# Substitutions in a minibinder against a SAF domain-containing protein

The target is a SAF domain-containing protein from Pseudomonadota.

Target sequence: MKTAWQALGQVDYAVKSSEQGNLKFRRSLYFVKDLQPGDLITPDAVRSVRPAFGLAPKYLASILGCRLVQPVTYGCPVTWEVLDKTAG

Starting binder sequence: SNIDAIVMMLAILLAQIVAYIANGKPVPPKLGKEVEKYIDKVERPKEVRKKFRKIVDNAKSPKLRAYLETGHEILTMMLQDLEDEEDED

Modelled complex:
């Protein structure tokens, strides 16, 4: 019976992991222009839309004026990996 | 009031960020981090956005007003989820 109780605990954990997936229905930042390495992110290049695969919208002010280190295309989520974290 | 101070700081910071962008200059990372701190303090996002609009409309310099218009668009995107939660109350 110990195994049966452990299996029930695993089901509870799986349900919690599925609930964490619901964060994907919140807004996040996406590119709405194709950009190349070295391009500055301007307000017209990014939109806040669902789902939450990109940075949360509160970070918008922190990414504006950053330069890209990789090419990006329309519809890609904004992530820290594509941004030059150093200003200037 | 606390909300008025938050709105004024957001207006100053966002106008500075937009000014850097308009001049083709990288934005100092400090400015974006400061905006994040004030966004985290926003409790009434629709009122913050409405008060920000009044600052935009009262700006005397056409250049400053243009920077603040862009700042208002940025702020609106940053507050959308918070405003959705406010509507659900």
């Amino acid at each position: 019976m110990k195994t049966a109780w452990q299996a029930l605990g695993q089901v509870d954990y799986a349900v919690k992991s599925s609930e964490q997936g619901n964060l994907k229905f919140r807004r996040s930042l996406y590119f709405v222009k194709d950009l190349q390495p070295g391009d500055l992110i301007t307000p017209d290049a990014v939109r806040s839309v669902r789902p939450a695969f990109g940075l949360a919208p509160k970070y918008l002010a922190s990414i504006l004026g950053c330069r890209l280190v990789q090419p990006v295309t329309y519809g890609c989520p904004v992530t820290w990996e594509v941004l030059d974290k150093t200003a200037g | 009031s606390n909300i008025d101070a938050i709105v004024m700081m957001l207006a100053i910071l966002l106008a500075q960020i937009v000014a850097y962008i308009a001049n083709g200059k990288p934005v100092p990372p400090k400015l974006g981090k400061e905006v994040e701190k004030y966004i985290d303090k926003v409790e009434r996002p629709k009122e913050v956005r409405k008060k920000f609009r009044k600052i935009v409309d009262n700006a005397k310099s056409p250049k400053l007003r243009a920077y603040l218009e862009t700042g208002h668009e940025i702020l609106t995107m940053m507050l959308q989820d918070l405003e959705d939660e406010e509507d659900e109350d």

All structures and outcomes here come from computation, and none was measured in an experiment.

## Binder helices 2 and 4

Round 1 applies Lys25Arg + Asp81Gly to the binder, and the variant ranks lower than the starting design, which remains the incumbent. Asp81, on helix 4, lies against target Arg27, forming a salt bridge and hydrogen bonding to its backbone. Glycine makes none of these contacts, and binder Gln80 also loses its hydrogen bond to that arginine. Neither residue at loop position 25 engages the target steadily, so the missing carboxylate is the likelier cause.

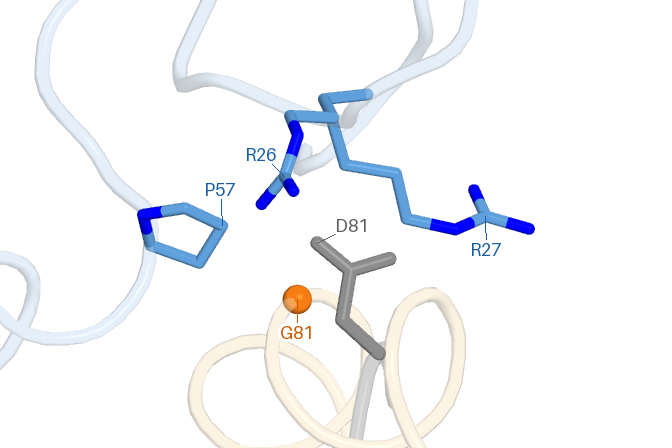
Asp81Gly near target Arg26, Arg27 and Pro57, with the old side chain in gray, the new one in orange and target residues in blue. These views use one predicted model apiece and draw its polar contacts as dashes; a bond that most other predictions lack is treated as absent in the text.

In round 2, Asp40Ser + Met77Ile ranks lower. Serine gives up the salt bridge from helix 2 to target Lys58. Met77 spans target Arg47, Ser48 and Leu60, whereas the shorter, branched isoleucine reaches only Leu60. Binder Asp81 and Ile17 lose contacts as well, and either substitution could be responsible.

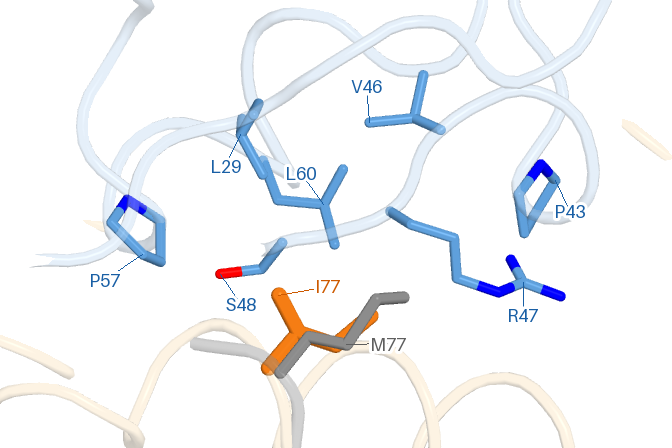
Met77Ile with target Arg47, Ser48, Leu60 and their neighbors.

Glu36Ala + Met78Leu, in round 3, ranks far lower. Glu36 rests on target Tyr59 and hydrogen bonds to Ser62, while Met78 extends across target Pro57, Lys58, Leu60 and Ala61. Each replacement touches only Lys58. Leucine is hydrophobic too, so the trouble at position 78 may lie in shape and reach, although the alanine's share cannot be separated.

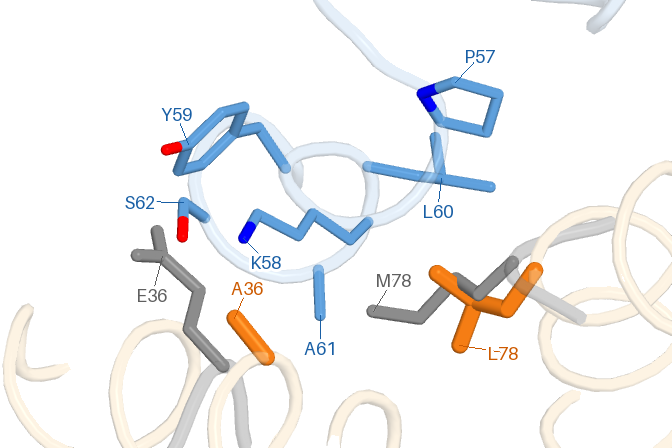
Met78Leu and Glu36Ala beside the target segment from Pro57 to Ser62.

Round 4 introduces Asp40Tyr + Asp81Lys, which ranks far below the incumbent. The complex cannot be modelled reliably, leaving the new contacts unknown. Both aspartates had paired with basic target residues, Lys58 and Arg27, and a lysine at position 81 would probably be repelled by the nearby arginines.

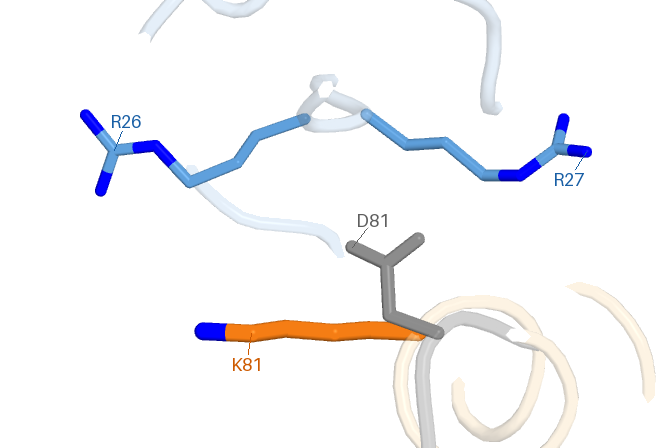
Asp81Lys with target Arg26 and Arg27.

With Lys25Glu + Gln80Glu, the round 5 variant ranks higher and becomes the incumbent. Position 80 still lies against target Arg27, but the neutral amide's hydrogen bond gives way to a salt bridge. Position 25 again has no stable contact, so the added charge pair is the more plausible source of the gain, which comes despite binder Met78 slipping off target Ala61.

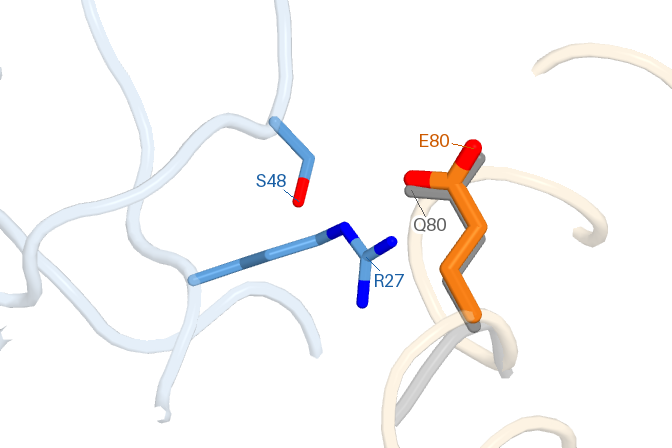
Gln80Glu with target Arg27 and Ser48.

## The binder loop and the flanking helices

Round 6 adds Val27Gln + Asp84Glu, which ranks higher and is carried forward. Binder Val27 merely sits against target Gly65, whereas glutamine hydrogen bonds to the backbone of target Ala61 and Leu64. Binder Ile21 gains contact with target Gly65 and binder Pro26 with target Leu40, while Ile17 leaves target Leu64. Glu84 keeps the aspartate's salt bridges to target Arg27 and Arg50, which suggests that the gain comes mainly from the loop.

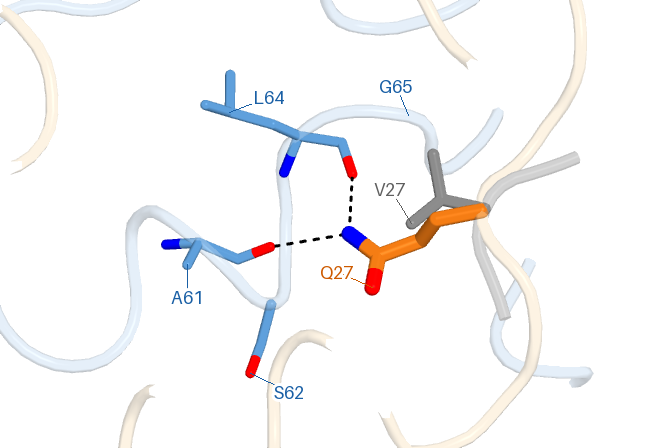
Val27Gln with target Ala61, Ser62, Leu64 and Gly65.

Glu80Asp + Asp81Ser ranks far lower in round 7. The shorter acid at position 80 still pairs with target Arg27, but Ser81 loses its hold on that arginine and only grazes target Pro57. A salt bridge from binder Glu85 to target Arg26 also disappears. A neighboring acid apparently cannot stand in for Asp81.

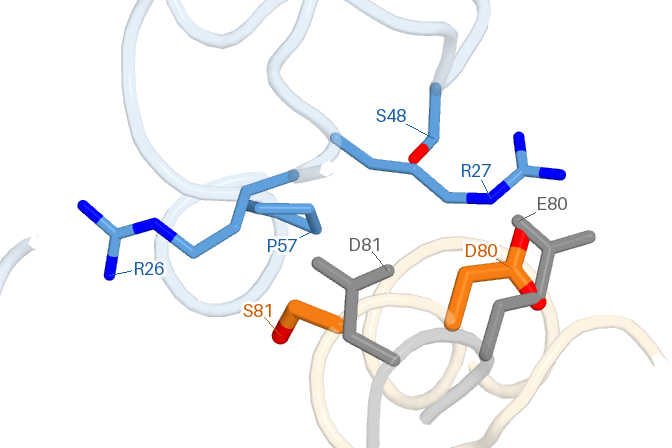
Glu80Asp and Asp81Ser with target Arg26, Arg27, Ser48 and Pro57.

In round 8, Val35Ile + Met78Ile also ranks far lower. Isoleucine at position 35 contacts target Ala61 just as valine does. At position 78 it keeps target Pro57 and Leu60 but misses Lys58 and Ala61, and binder Met77 loses target Ser48. As with leucine, a branched side chain seems unable to cover the surface that flexible methionine follows.

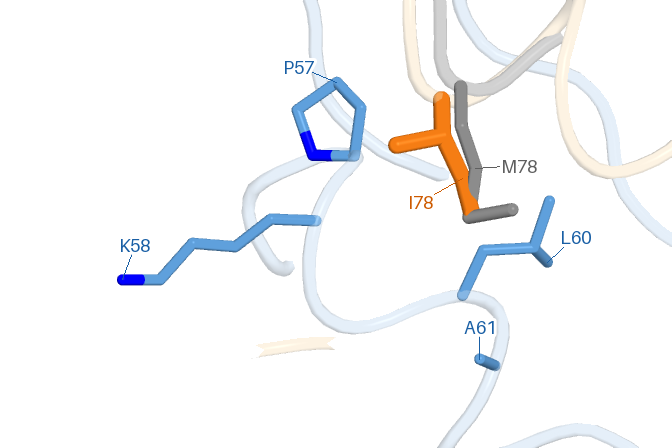
Met78Ile with target Pro57, Lys58, Leu60 and Ala61.

Round 9 tests Pro26Glu + Glu36Val, which ranks about level with the incumbent and is not kept. Binder position 26 trades contact with target Leu40 for a salt bridge to target Arg67, but brings its charge close to target Asp84. Val36 lies against target Lys58 and Tyr59 without the hydrogen bond to Ser62. Gains and losses may cancel, and that hydrogen bond appears not to be essential.

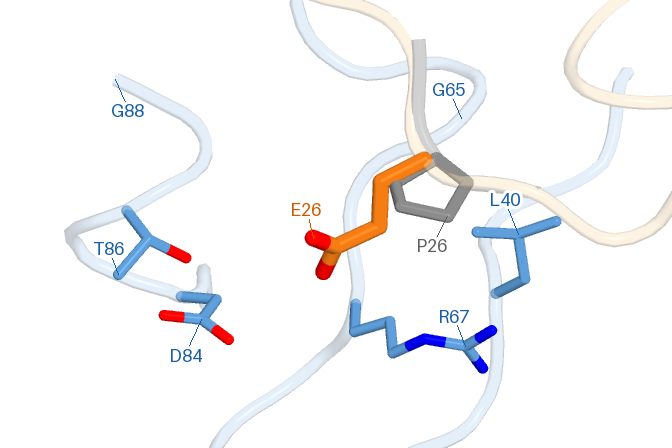
Pro26Glu with target Leu40, Arg67, Asp84 and nearby residues.

The round 10 pair, Pro26Tyr + Gln27Leu, ranks far lower. Tyrosine leaves target Leu40 to lie against target Gly88 and hydrogen bond to its backbone. Leucine touches target Leu64 but cannot supply glutamine's side-chain hydrogen bonds, and binder Ile21 loses target Gly65 as Ile17 regains Leu64. The loss of polar anchoring may be to blame, or the bulky ring may disturb the loop.

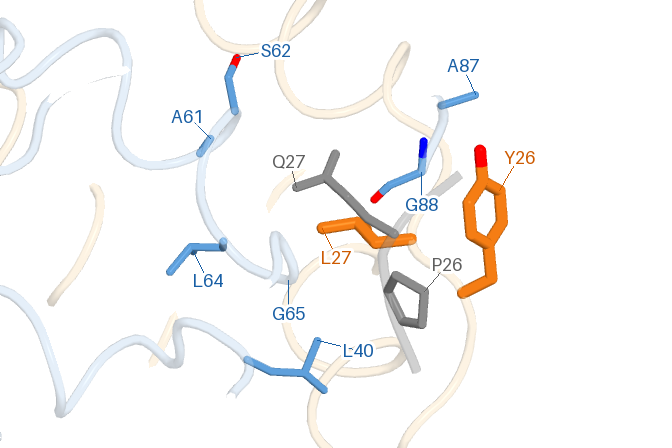
Gln27Leu and Pro26Tyr with target Leu40, Ala61, Leu64, Gly65 and Gly88.

Glu25Lys + Pro26Val ranks higher in round 11 and becomes the incumbent. In place of proline's contact with target Leu40, valine settles against target Arg67 and Ala87. The restored Lys25 only brushes target Leu40 and Gly65. A compact hydrophobic side chain at position 26 probably suits this spot, and the reversal at position 25 suggests that glutamate there contributed little in round 5.

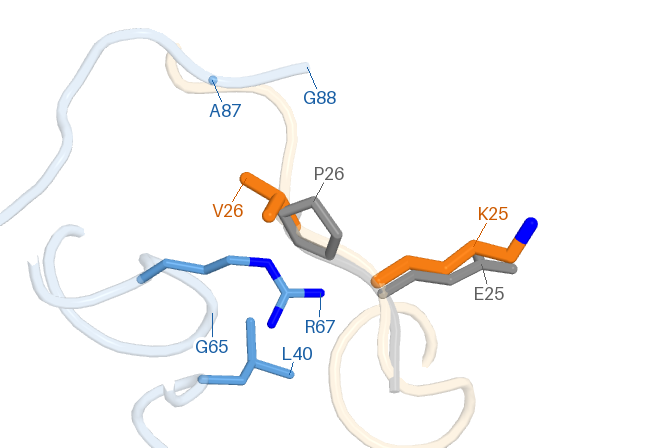
Pro26Val and Glu25Lys with target Leu40, Gly65, Arg67, Ala87 and Gly88.

## Helix 4 and peripheral positions

In round 12, Thr70Ser + Asp81Tyr ranks far below the incumbent. Without threonine's methyl group, position 70 hardly reaches target Pro43, although binder Ile74 picks up that contact. Tyr81 lies on target Pro57, abandoning aspartate's contacts with target Arg26 and Arg27, and binder Val26 loses target Ala87. Aromatic packing seems a poor substitute for the charge pair and backbone hydrogen bond.

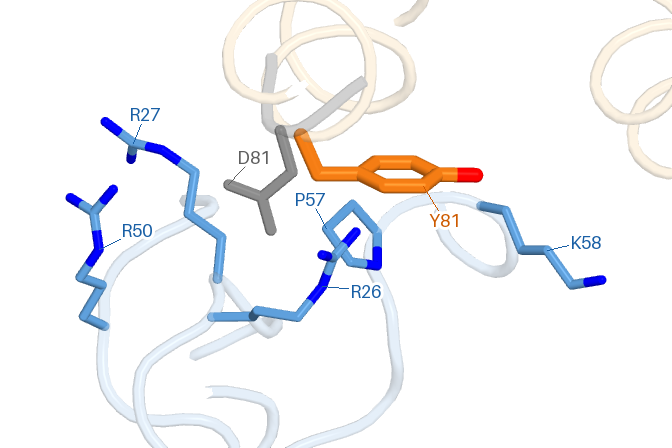
Asp81Tyr with target Arg26, Arg27, Arg50, Pro57 and Lys58.

Met8Lys + Glu88Gln leaves the ranking essentially unchanged in round 13, and the incumbent stays. Neither position, one on helix 1 and the other near the binder's C terminus, holds a lasting contact with the target before or after substitution, which is consistent with the result.

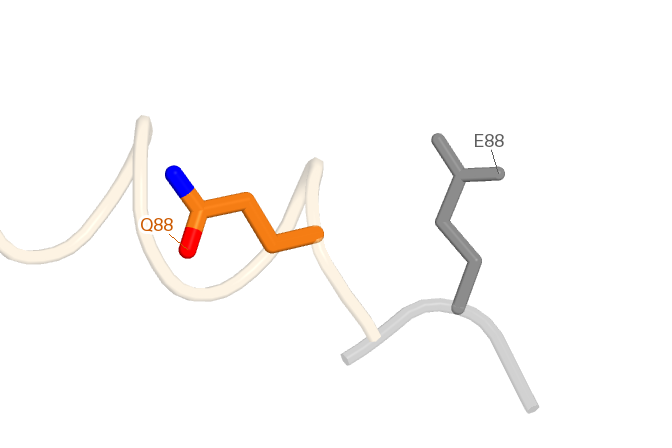
Glu88Gln, with the old binder laid onto the new pose and no target residue close enough to draw.

Round 14 brings Lys33Met + Glu80Ile, and the variant ranks far lower. Position 33 only skims target Ser62 with either side chain. Ile80 still lies against target Arg27 but cannot form a salt bridge. Binder Val26 loses target Ala87, while Met77 gains a backbone hydrogen bond to target Ser48. Together with round 5, this points to charge at position 80 mattering beyond simple contact.

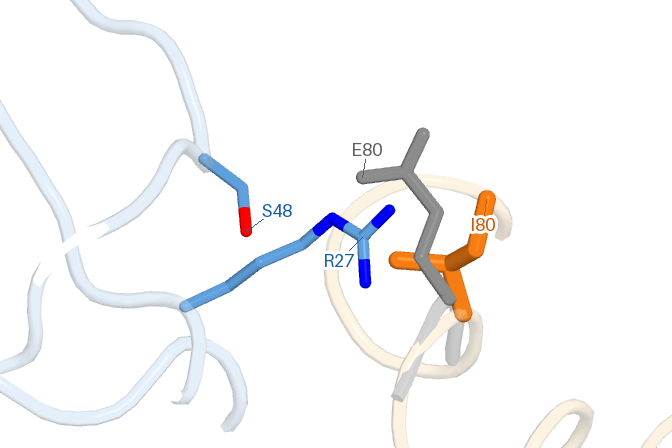
Glu80Ile with target Arg27 and Ser48.

## Contacts along target Pro57 to Gly65

Gln27Ser + Asp81Thr, in round 15, ranks lower. Binder Ser27 retains the loop's backbone-to-backbone hydrogen bond with target Gly65 but loses glutamine's bonds to Ala61 and Leu64. Thr81 makes only glancing contact with target Arg27 and Pro57, and binder Met78 loses Pro57. Both substitutions remove polar interactions, so the decline cannot be assigned to one.

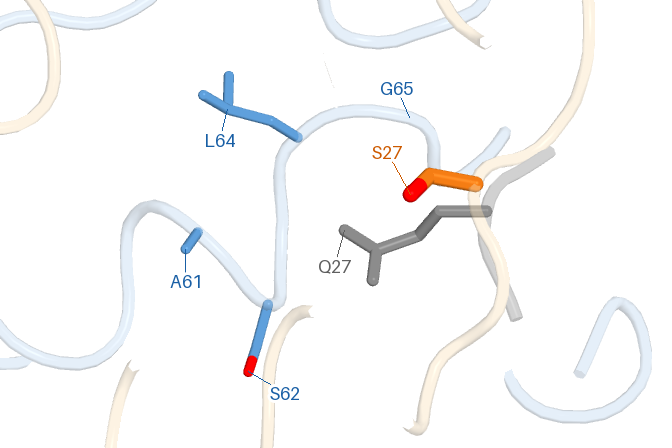
Gln27Ser with target Ala61, Ser62, Leu64 and Gly65.

In round 16, Asp40Ala + Met78Lys ranks far lower and yields no dependable model of the complex. Judging from the incumbent, alanine removes the acidic partner of target Lys58. The new lysine would add positive charge beside that same residue, on a largely nonpolar patch formed by target Pro57, Leu60 and Ala61.

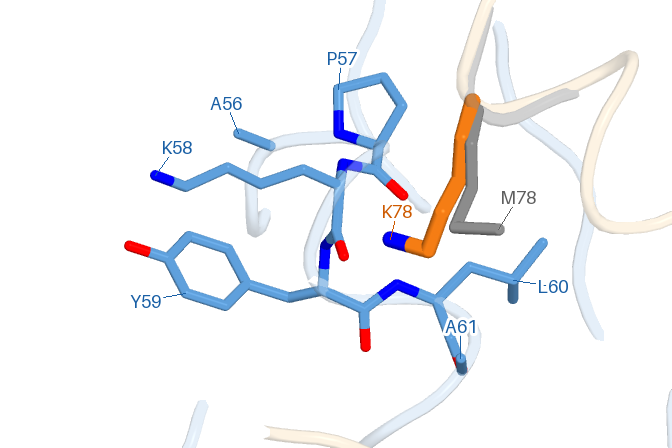
Met78Lys laid onto the earlier design's pose, with target Ala56 to Ala61.

Round 17 combines Ile21Asn + Met78Asp, which ranks far lower, again with the binder's placement uncertain. In the incumbent, Ile21 on helix 1 covers target Thr42, Pro43, Leu64 and Gly65, and Met78 covers the patch around target Leu60. Short polar side chains would presumably fill these sites poorly and be costly to strip of water.

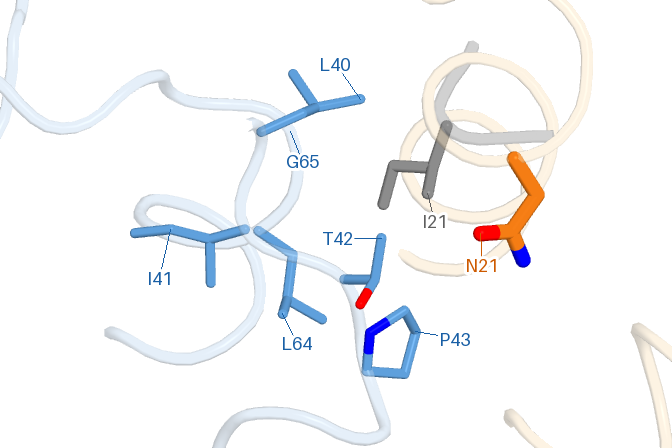
Ile21Asn laid onto the earlier design's pose, with target Leu40 to Pro43, Leu64 and Gly65.

With Gln27Thr + Glu84Asp, round 18 ranks about the same as the incumbent, which is retained. Threonine loses the hydrogen bond to target Ala61 but keeps those to the backbone of Leu64 and Gly65, and also nestles against Gly65. Binder Asp84 pairs with target Arg27 and Arg50 as glutamate does. Either acid seems to serve there, and position 27 apparently accepts another polar residue that bonds to Leu64.

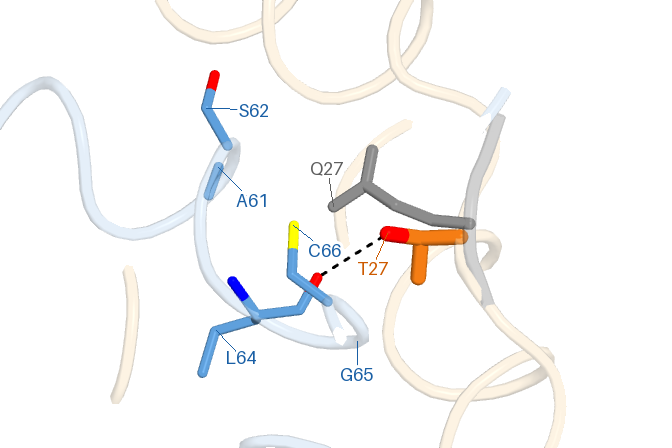
Gln27Thr with target Ala61, Ser62, Leu64, Gly65 and Cys66.

## The complete interface

The best design is the round 11 variant, which ranks far higher than the start and has a confidently predicted interface. It differs from the start by Pro26Val + Val27Gln + Gln80Glu + Asp84Glu.

Final binder sequence: SNIDAIVMMLAILLAQIVAYIANGKVQPPKLGKEVEKYIDKVERPKEVRKKFRKIVDNAKSPKLRAYLETGHEILTMMLEDLEEEEDED

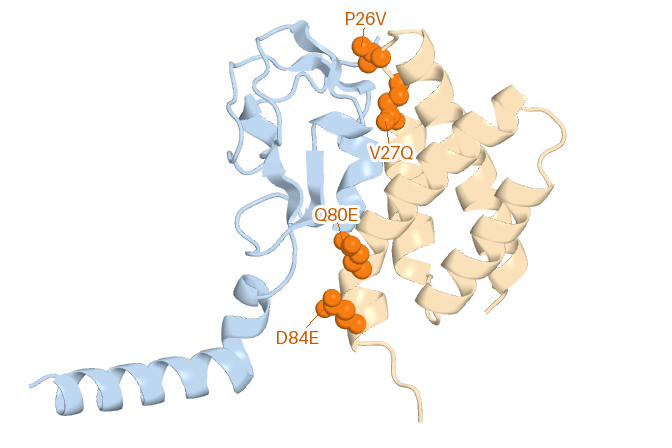
The final complex, with the target in pale blue, the binder in pale orange and the side chains that differ from the start as orange spheres.

The predictions favor an acidic face on binder helix 4 opposite target Arg26, Arg27 and Arg50. It comprises aspartate at position 81, glutamate at 80, either acid at 84, and Glu85. Every variant lacking Asp81 ranks lower, whether the replacement is small, polar, aromatic or basic. The same holds for variants lacking binder Asp40, the partner of target Lys58. Substitutions are always paired, however, so preferences at single positions are inferences.

Over the nonpolar surface around target Pro43, Leu60 and Leu64, the predictions favor long, unbranched methionines at binder positions 78 and, less certainly, 77, supported by Ile21, Thr70 and Ile74. In the binder loop they favor a compact valine at position 26, against target Arg67 and Ala87, and glutamine or threonine at 27 to hydrogen bond with the backbone of target Leu64. Binder positions 8 and 88, and probably 36, allow more latitude.

The changes to avoid, by these predictions, are removing the acids that face target Arg27 and Lys58, placing branched or charged residues at position 78, and putting a polar residue at 21 or a hydrophobic one at 27.